# Nanobody design against a DUF1653 domain-containing protein

Target sequence: MNKIPNGIYEHYKGKQYEVLGIVHHSETVEPLVLYKALYEIPQFGKDSLWVRPLKIFTENVMVNGKETPRFKFVRKK

Starting nanobody, numbered sequentially along the chain: QVQLQESGGGLVQAGGSLRLSCAVSGSVSGISRMGWYRQAPGKQREFVASINSGGSTDYRDSVKGRFTISRDNAKNTVYLQMNSLKPEDTAVYYCNAGKDSDYLPPIIDRYWGQGTQVTVSS

Predicted structure:
Amino acid sequence: MNKIPNGIYEHYKGKQYEVLGIVHHSETVEPLVLYKALYEIPQFGKDSLWVRPLKIFTENVMVNGKETPRFKFVRKK
Amino acid sequence: QVQLQESGGGLVQAGGSLRLSCAVSGSVSGISRMGWYRQAPGKQREFVASINSGGSTDYRDSVKGRFTISRDNAKNTVYLQMNSLKPEDTAVYYCNAGKDSDYLPPIIDRYWGQGTQVTVSS
Repeated sequence: MNKIPNGIYEHYKGKQYEVLGIVHHSETVEPLVLYKALYEIPQFGKDSLWVRPLKIFTENVMVNGKETPRFKFVRKK
Repeated sequence: QVQLQESGGGLVQAGGSLRLSCAVSGSVSGISRMGWYRQAPGKQREFVASINSGGSTDYRDSVKGRFTISRDNAKNTVYLQMNSLKPEDTAVYYCNAGKDSDYLPPIIDRYWGQGTQVTVSS
């Protein structure tokens, strides 16, 4: 069971999000990270809410040849 | 923005081997999970294998032990080594890559190659 702390995370492109918790898809039982954008996204407004599979949220990406967390924990809220 | 080019398909006898390659070009920074899907005539496209930037792999059960996905991050290329091929492996094989959107980072953009035909005769 992979669990991550709630709080502020920074996406590798620099934008920040608040992780609010883990939710589960009611049909597949897949764990999803529930997170809130801490900036305005034109089509979705302020404080938009998003889900992403826990496995994908927590994996690394390759940025400029370096293994980089997709989302880096910054602090608790 | 991201272009994928598959190669290595062909006709092979049952029990044989093929190695597929997928070269990735364009805006490649931020690509995380890459993989292979396949589609036989009259069937839905199905997952075959995937690999993340750190080398962690997933496989469709029916190909485990026969197929190996690998990745050369320096060349931005993903490979599928297919051994012990069976007629039911006949399909068009598509390379796929996912990247967090440059404009809407919560959204994942997915990119697909044109596909390469694999035909396994008995």

All structures are computer models, and every binding effect is predicted from them rather than measured.

## Candidate 1

The nanobody gets isoleucine in place of Ser53 (CDR2) and tyrosine in place of Ile108 (CDR3). Ser53 hydrogen-bonds to the target's Asn60 backbone and Glu67 and touches Met62; Ile108 rests on target Arg52.

The pair is predicted to strengthen the interaction and becomes the baseline. Ile53 packs against Asn60, Val61, Met62 and Glu67, while Tyr108 lies against target Ile56 and Arg70. Broader packing may outweigh the lost hydrogen bonds, though either mutation could be responsible.

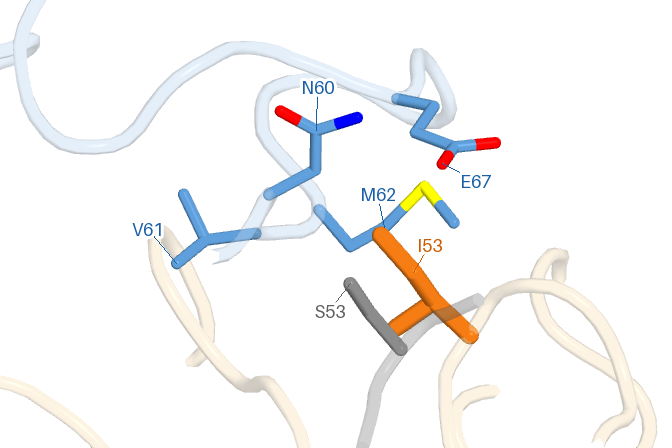
Isoleucine in place of Ser53 beside Asn60, Val61, Met62 and Glu67, with the old side chain gray, the new orange and target residues blue. Dashes in these pictures mark polar contacts in a single prediction; a bond that most other predictions lack is treated as absent in the text.

## Candidate 2

Next is leucine in place of Ile53, which packs along target Asn60–Met62 and Glu67.

Compared with the baseline, this is predicted to roughly preserve affinity, and isoleucine stays. Leucine reaches the same residues, suggesting tolerance for either branching pattern.

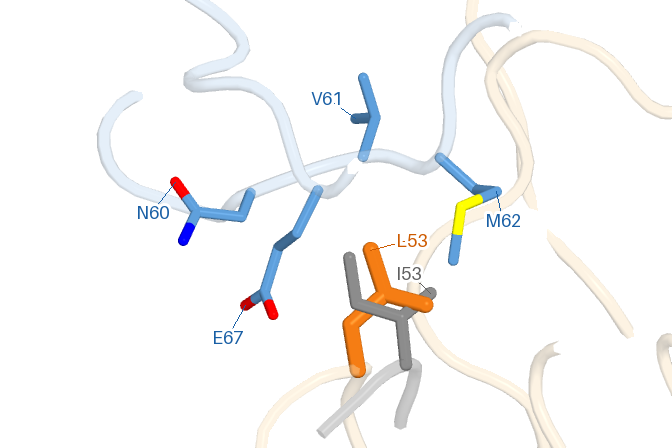
Leucine in place of Ile53, with target Asn60, Val61, Met62 and Glu67.

## Candidate 3

The same packing position gets valine in place of Ile53.

Under this variant, the modelled interaction is favoured, and Val53 joins the baseline. The contacts are unchanged and do not explain the gain; a shorter side chain may simply fit more comfortably.

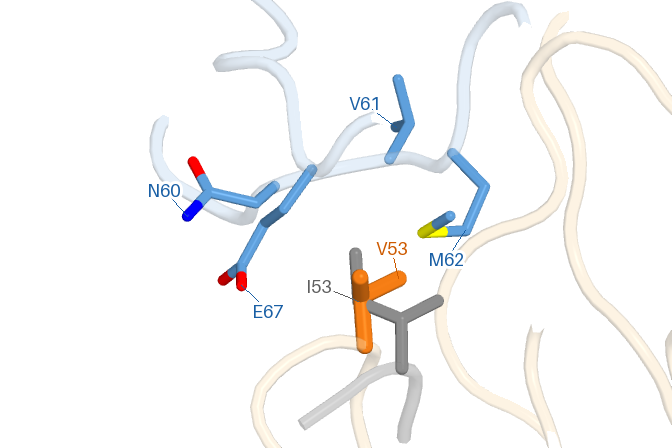
Valine in place of Ile53, with target Asn60, Val61, Met62 and Glu67.

## Candidate 4

CDR3 gets histidine in place of Asp100 and glutamate in place of Tyr108. Asp100 forms salt bridges with target Arg52 and Arg70, hydrogen-bonds to His11 and touches Tyr12. Tyr108 covers target Ile56 and Arg70.

With both mutations, predicted affinity falls sharply, and neither is kept. No reliable binding arrangement emerges. Losing the charge between the arginines is a plausible cause, as is losing the ring.

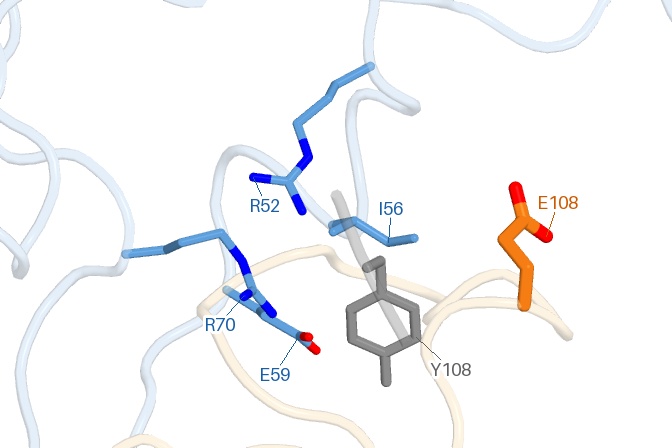
Glutamate in place of Tyr108, overlaid on the baseline's pose, with target Arg52, Ile56, Glu59 and Arg70.

## Candidate 5

Here the only mutation is glutamine in place of Tyr108, the ring against target Ile56 and Arg70.

The prediction is a large drop in affinity, so tyrosine stays. Glutamine only grazes target Arg52 and Ile56. A flexible amide probably cannot replace the ring's broad packing surface.

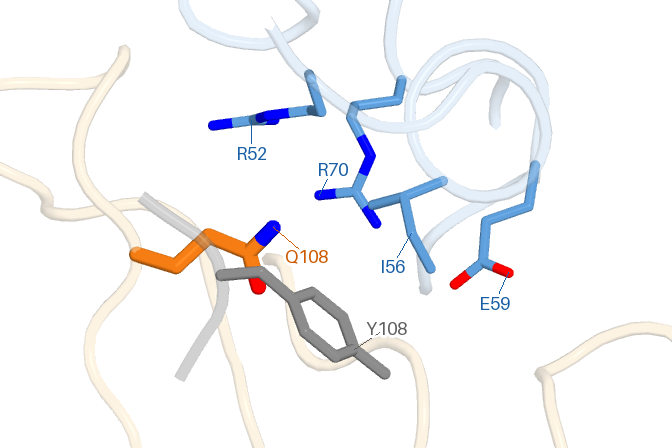
Glutamine in place of Tyr108, with target Arg52, Ile56, Glu59 and Arg70.

## Candidate 6

This candidate has methionine in place of Gly30 (CDR1) and isoleucine in place of Pro105 (CDR3). Gly30 hydrogen-bonds backbone to backbone with target Met62; Pro105 rests on target Ile41 and Trp50.

The pair is predicted to weaken the interaction greatly and is dropped. Met30 touches target Tyr12 and Val63, and Ile105 shifts to target His11, Lys13 and Arg52. Binder positions 30 and 31 both lose their backbone bonds to Met62, suggesting a displaced CDR1, though the proline's loss may also matter.

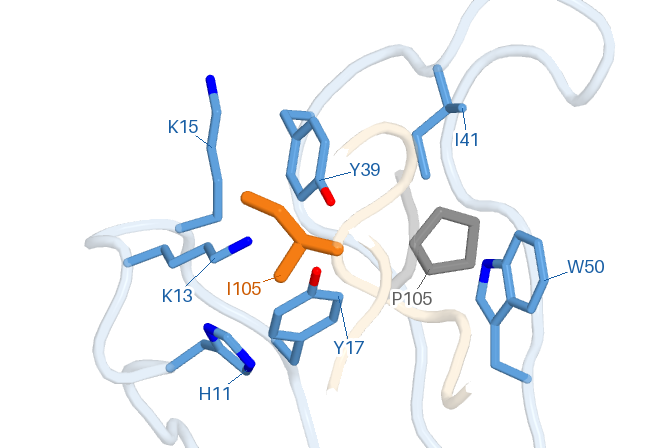
Isoleucine in place of Pro105, with target residues including His11, Lys13, Ile41 and Trp50.

## Candidate 7

The mutations are glutamate in place of Asp100, which bridges target Arg52 and Arg70, and valine in place of Tyr108, which covers target Ile56 and Arg70.

Relative to the baseline, they are predicted to reduce affinity severely and are discarded. The model finds no dependable placement. Keeping the negative charge is not enough here, but glutamate's extra length cannot be judged separately from the missing ring.

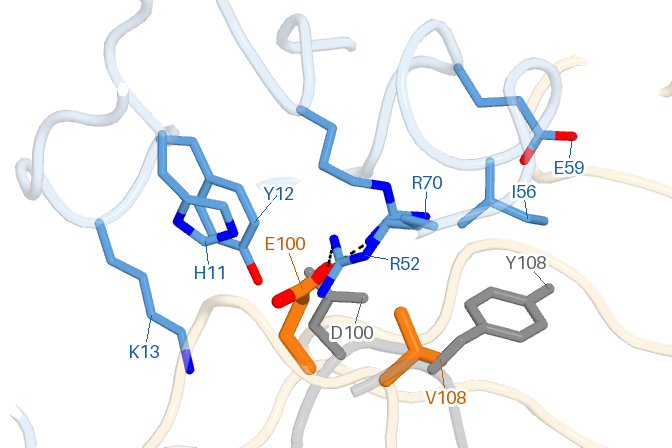
Glutamate in place of Asp100 and valine in place of Tyr108, with target residues including His11, Arg52, Ile56 and Arg70.

## Candidate 8

This candidate carries only tryptophan in place of Asp100, the partner of target His11, Arg52 and Arg70.

The modelled interaction is strongly disfavoured, and aspartate stays. No convincing complex forms. A bulky, neutral ring cannot make the salt bridges and probably crowds the site.

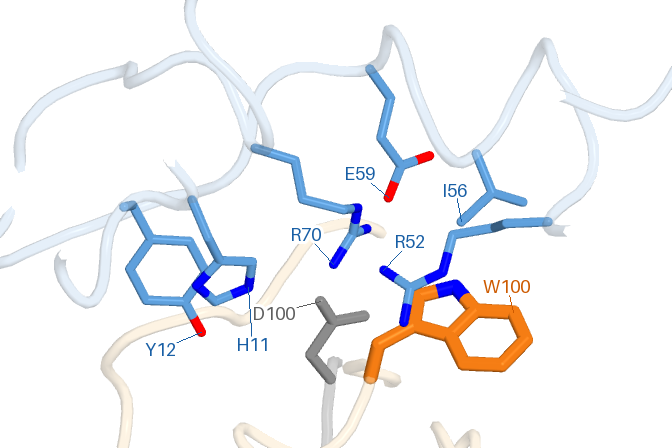
Tryptophan in place of Asp100, with target residues including His11, Tyr12, Arg52 and Arg70.

## Candidate 9

The nanobody gets histidine in place of Gly30, which bonds to the target's Met62 backbone, and leucine in place of Ile107 (CDR3), which only brushes target Arg52.

Predicted affinity falls steeply, and both are dropped. Leu107 reaches target Trp50, and His30 touches target Tyr12 and Val63. As with Met30, CDR1 loses its backbone bonds to Met62. Position 30 may need glycine, although neither replacement is tested alone.

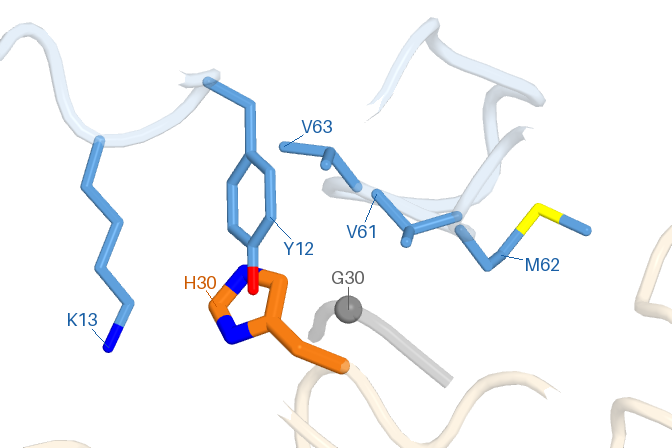
Histidine in place of Gly30, with target Tyr12, Lys13, Val61, Met62 and Val63.

## Candidate 10

CDR3 gets tyrosine in place of Pro106, which rests on target His11.

The prediction is lower affinity, so the baseline stands. Tyr106 packs on target Ile41 and Trp50, and its backbone bonds to Arg52. However, binder Asp102 loses its salt bridge to target Lys13, and binder Leu104 leaves target Lys15. Accommodating the ring seems to rearrange the loop.

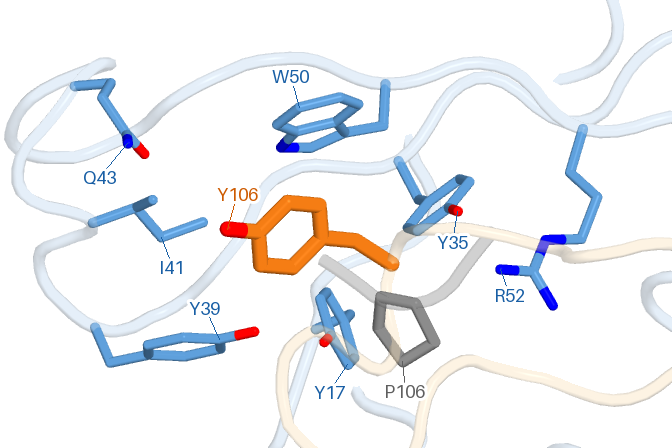
Tyrosine in place of Pro106, with target residues including Tyr17, Ile41, Trp50 and Arg52.

## Candidate 11

CDR1 gets threonine in place of Ser32, which hydrogen-bonds to target Glu59 and Arg70 and packs on Glu59 and Val61.

This is predicted to weaken the interaction and is not kept. Threonine retains the packing but loses the hydrogen bonds, perhaps because its methyl group turns the hydroxyl away.

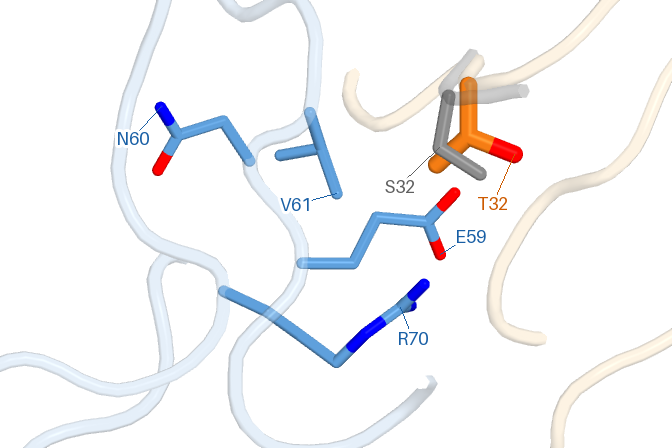
Threonine in place of Ser32, with target Glu59, Asn60, Val61 and Arg70.

## Candidate 12

This candidate pairs leucine in place of Ile31 (CDR1) with isoleucine in place of Asp102 (CDR3). Ile31 bonds to the target's Met62 backbone; Asp102 forms a salt bridge with target Lys13.

Against the baseline, the pair is predicted to reduce affinity and is dropped. Leu31 keeps the backbone bond, whereas Ile102 hardly reaches Lys13. The missing salt bridge is the likelier cause.

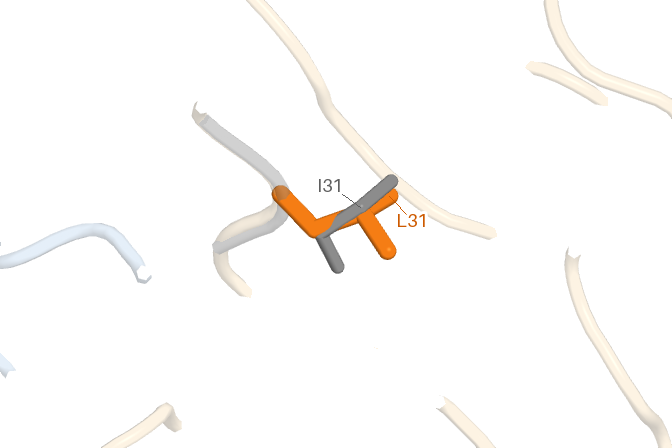
Leucine in place of Ile31, with no target residue near enough to draw.

## Candidate 13

CDR1 gets phenylalanine in place of Ser29, which lightly touches target Tyr12, Met62 and Val63.

The modelled interaction is essentially unaffected, and serine stays. The ring settles against target Asn64, a polar loop residue that probably offers it little burial.

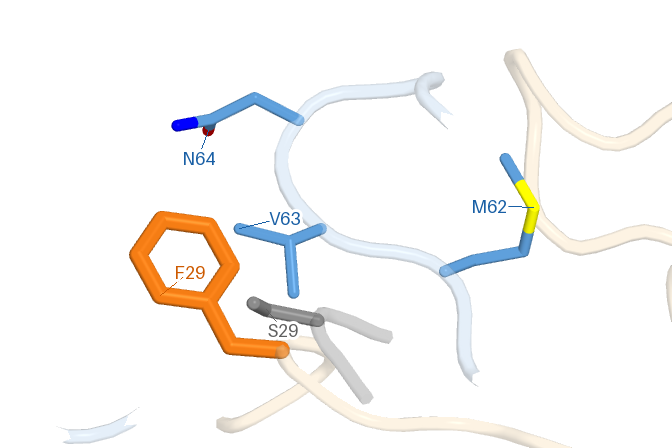
Phenylalanine in place of Ser29, with target Met62, Val63 and Asn64.

## Candidate 14

CDR3 gets lysine in place of Ser101, which grazes target Lys13, and glutamate in place of Asp102, that lysine's salt-bridge partner.

Predicted affinity slips, and neither is kept. Glu102 preserves the bridge, while Lys101 finds no lasting contact. A positive charge near Lys13 may be unwelcome, or the longer side chains may disturb the loop.

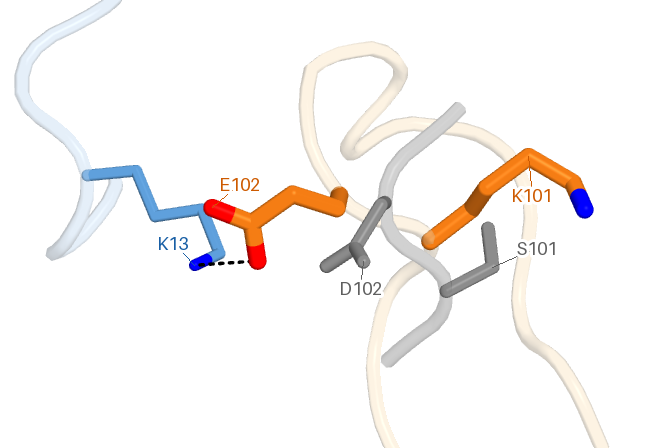
Lysine in place of Ser101 and glutamate in place of Asp102, with target Lys13.

## Candidate 15

The mutations are glutamate in place of Leu104, which packs on target Lys15 and Tyr39, and serine in place of Pro106, which rests on target His11.

The prediction is higher affinity, and both enter the baseline. Glu104 hydrogen-bonds to Tyr39 and packs on it and target Ile41. Ser106 bonds through its backbone to target Tyr17, Tyr35 and Arg52, through its hydroxyl to Tyr17 and Tyr39, and touches target Trp50. Polar groups appear to suit this tyrosine-rich patch, and serine supplies a backbone NH that proline lacks.

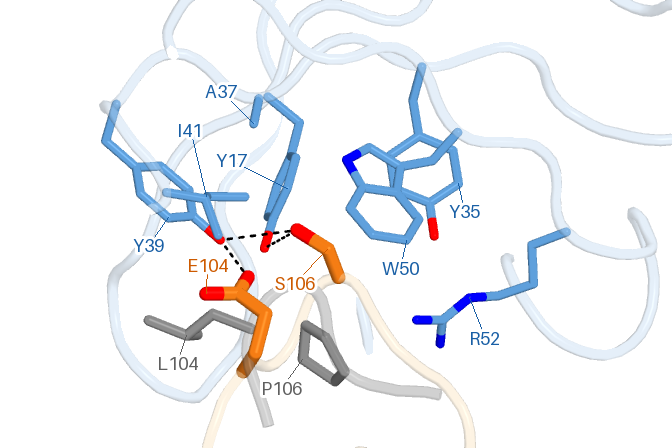
Glutamate in place of Leu104 and serine in place of Pro106, with target residues including Tyr17, Tyr35, Tyr39 and Arg52.

## Candidate 16

Next is glycine in place of Ser106, whose backbone and hydroxyl both engage the target's tyrosines.

This is predicted to weaken the interaction, so serine stays. The backbone bonds survive, but the side-chain bonds and the packing on target Trp50 disappear. Serine's side chain therefore appears to contribute, though glycine may also loosen the loop.

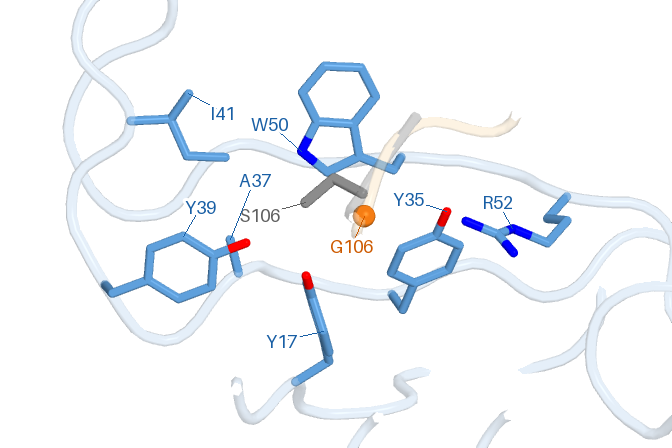
Glycine in place of Ser106, with target residues including Tyr17, Tyr35, Tyr39 and Trp50.

## Candidate 17

CDR3 gets tyrosine in place of Glu104, which bonds to target Tyr39, and isoleucine in place of Tyr108, which covers target Ile56 and Arg70.

Compared with the baseline, these are predicted to reduce affinity greatly and are discarded. Tyr104 packs on target Ile41 and Pro42 without the hydrogen bond, and Ile108 touches only target Arg52. The result fits the earlier replacements of Tyr108, although position 104 may share the cost.

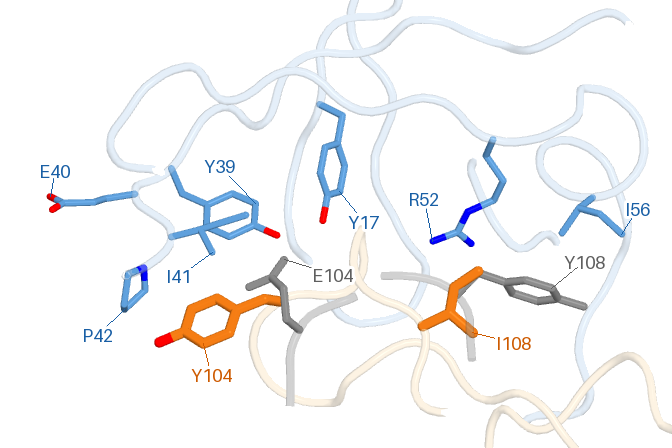
Tyrosine in place of Glu104 and isoleucine in place of Tyr108, with target residues including Tyr39, Ile41, Arg52 and Ile56.

## Final design

Candidate 15 is the best overall, carrying Val53, Glu104, Ser106 and Tyr108. Its predicted binding is far better than the starting nanobody's, with moderate confidence in the modelled interface.

Final sequence: QVQLQESGGGLVQAGGSLRLSCAVSGSVSGISRMGWYRQAPGKQREFVASINVGGSTDYRDSVKGRFTISRDNAKNTVYLQMNSLKPEDTAVYYCNAGKDSDYEPSIYDRYWGQGTQVTVSS

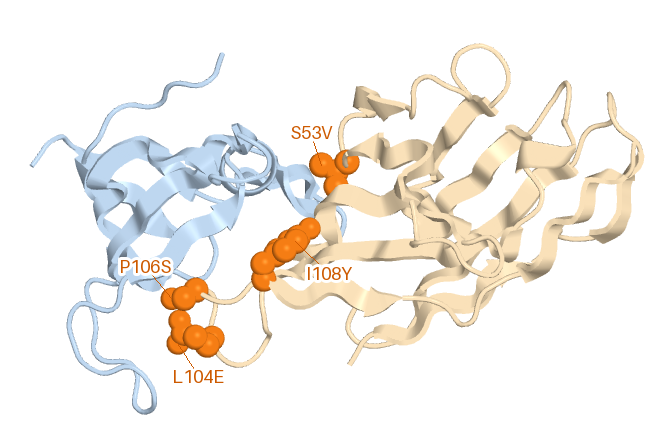
The final complex, with the target pale blue, the binder pale orange and side chains that differ from the start as orange spheres.

## What the target wants

In CDR3, the predictions favour Asp100 against target His11, Arg52 and Arg70, beside Tyr108 covering target Ile56 and Arg70. Every candidate that replaces either fares far worse. They also favour an acid at binder position 102 for target Lys13, and a small hydroxyl-bearing residue at 106 among the target's tyrosines. Glu104 complements it, though its own benefit is not isolated.

Along target Glu59–Met62, the models prefer a compact hydrophobic side chain at binder position 53, valine above all, and serine at 32. Gly30 accompanies intact backbone pairing with target Met62.

The predictions argue against bulk at binder positions 100 and 106, threonine at 32 and losing the ring at 108. Paired mutations also cast doubt on large side chains at 30 and lysine at 101. Added contacts do not appear to pay when they displace existing hydrogen bonds and salt bridges across the loops.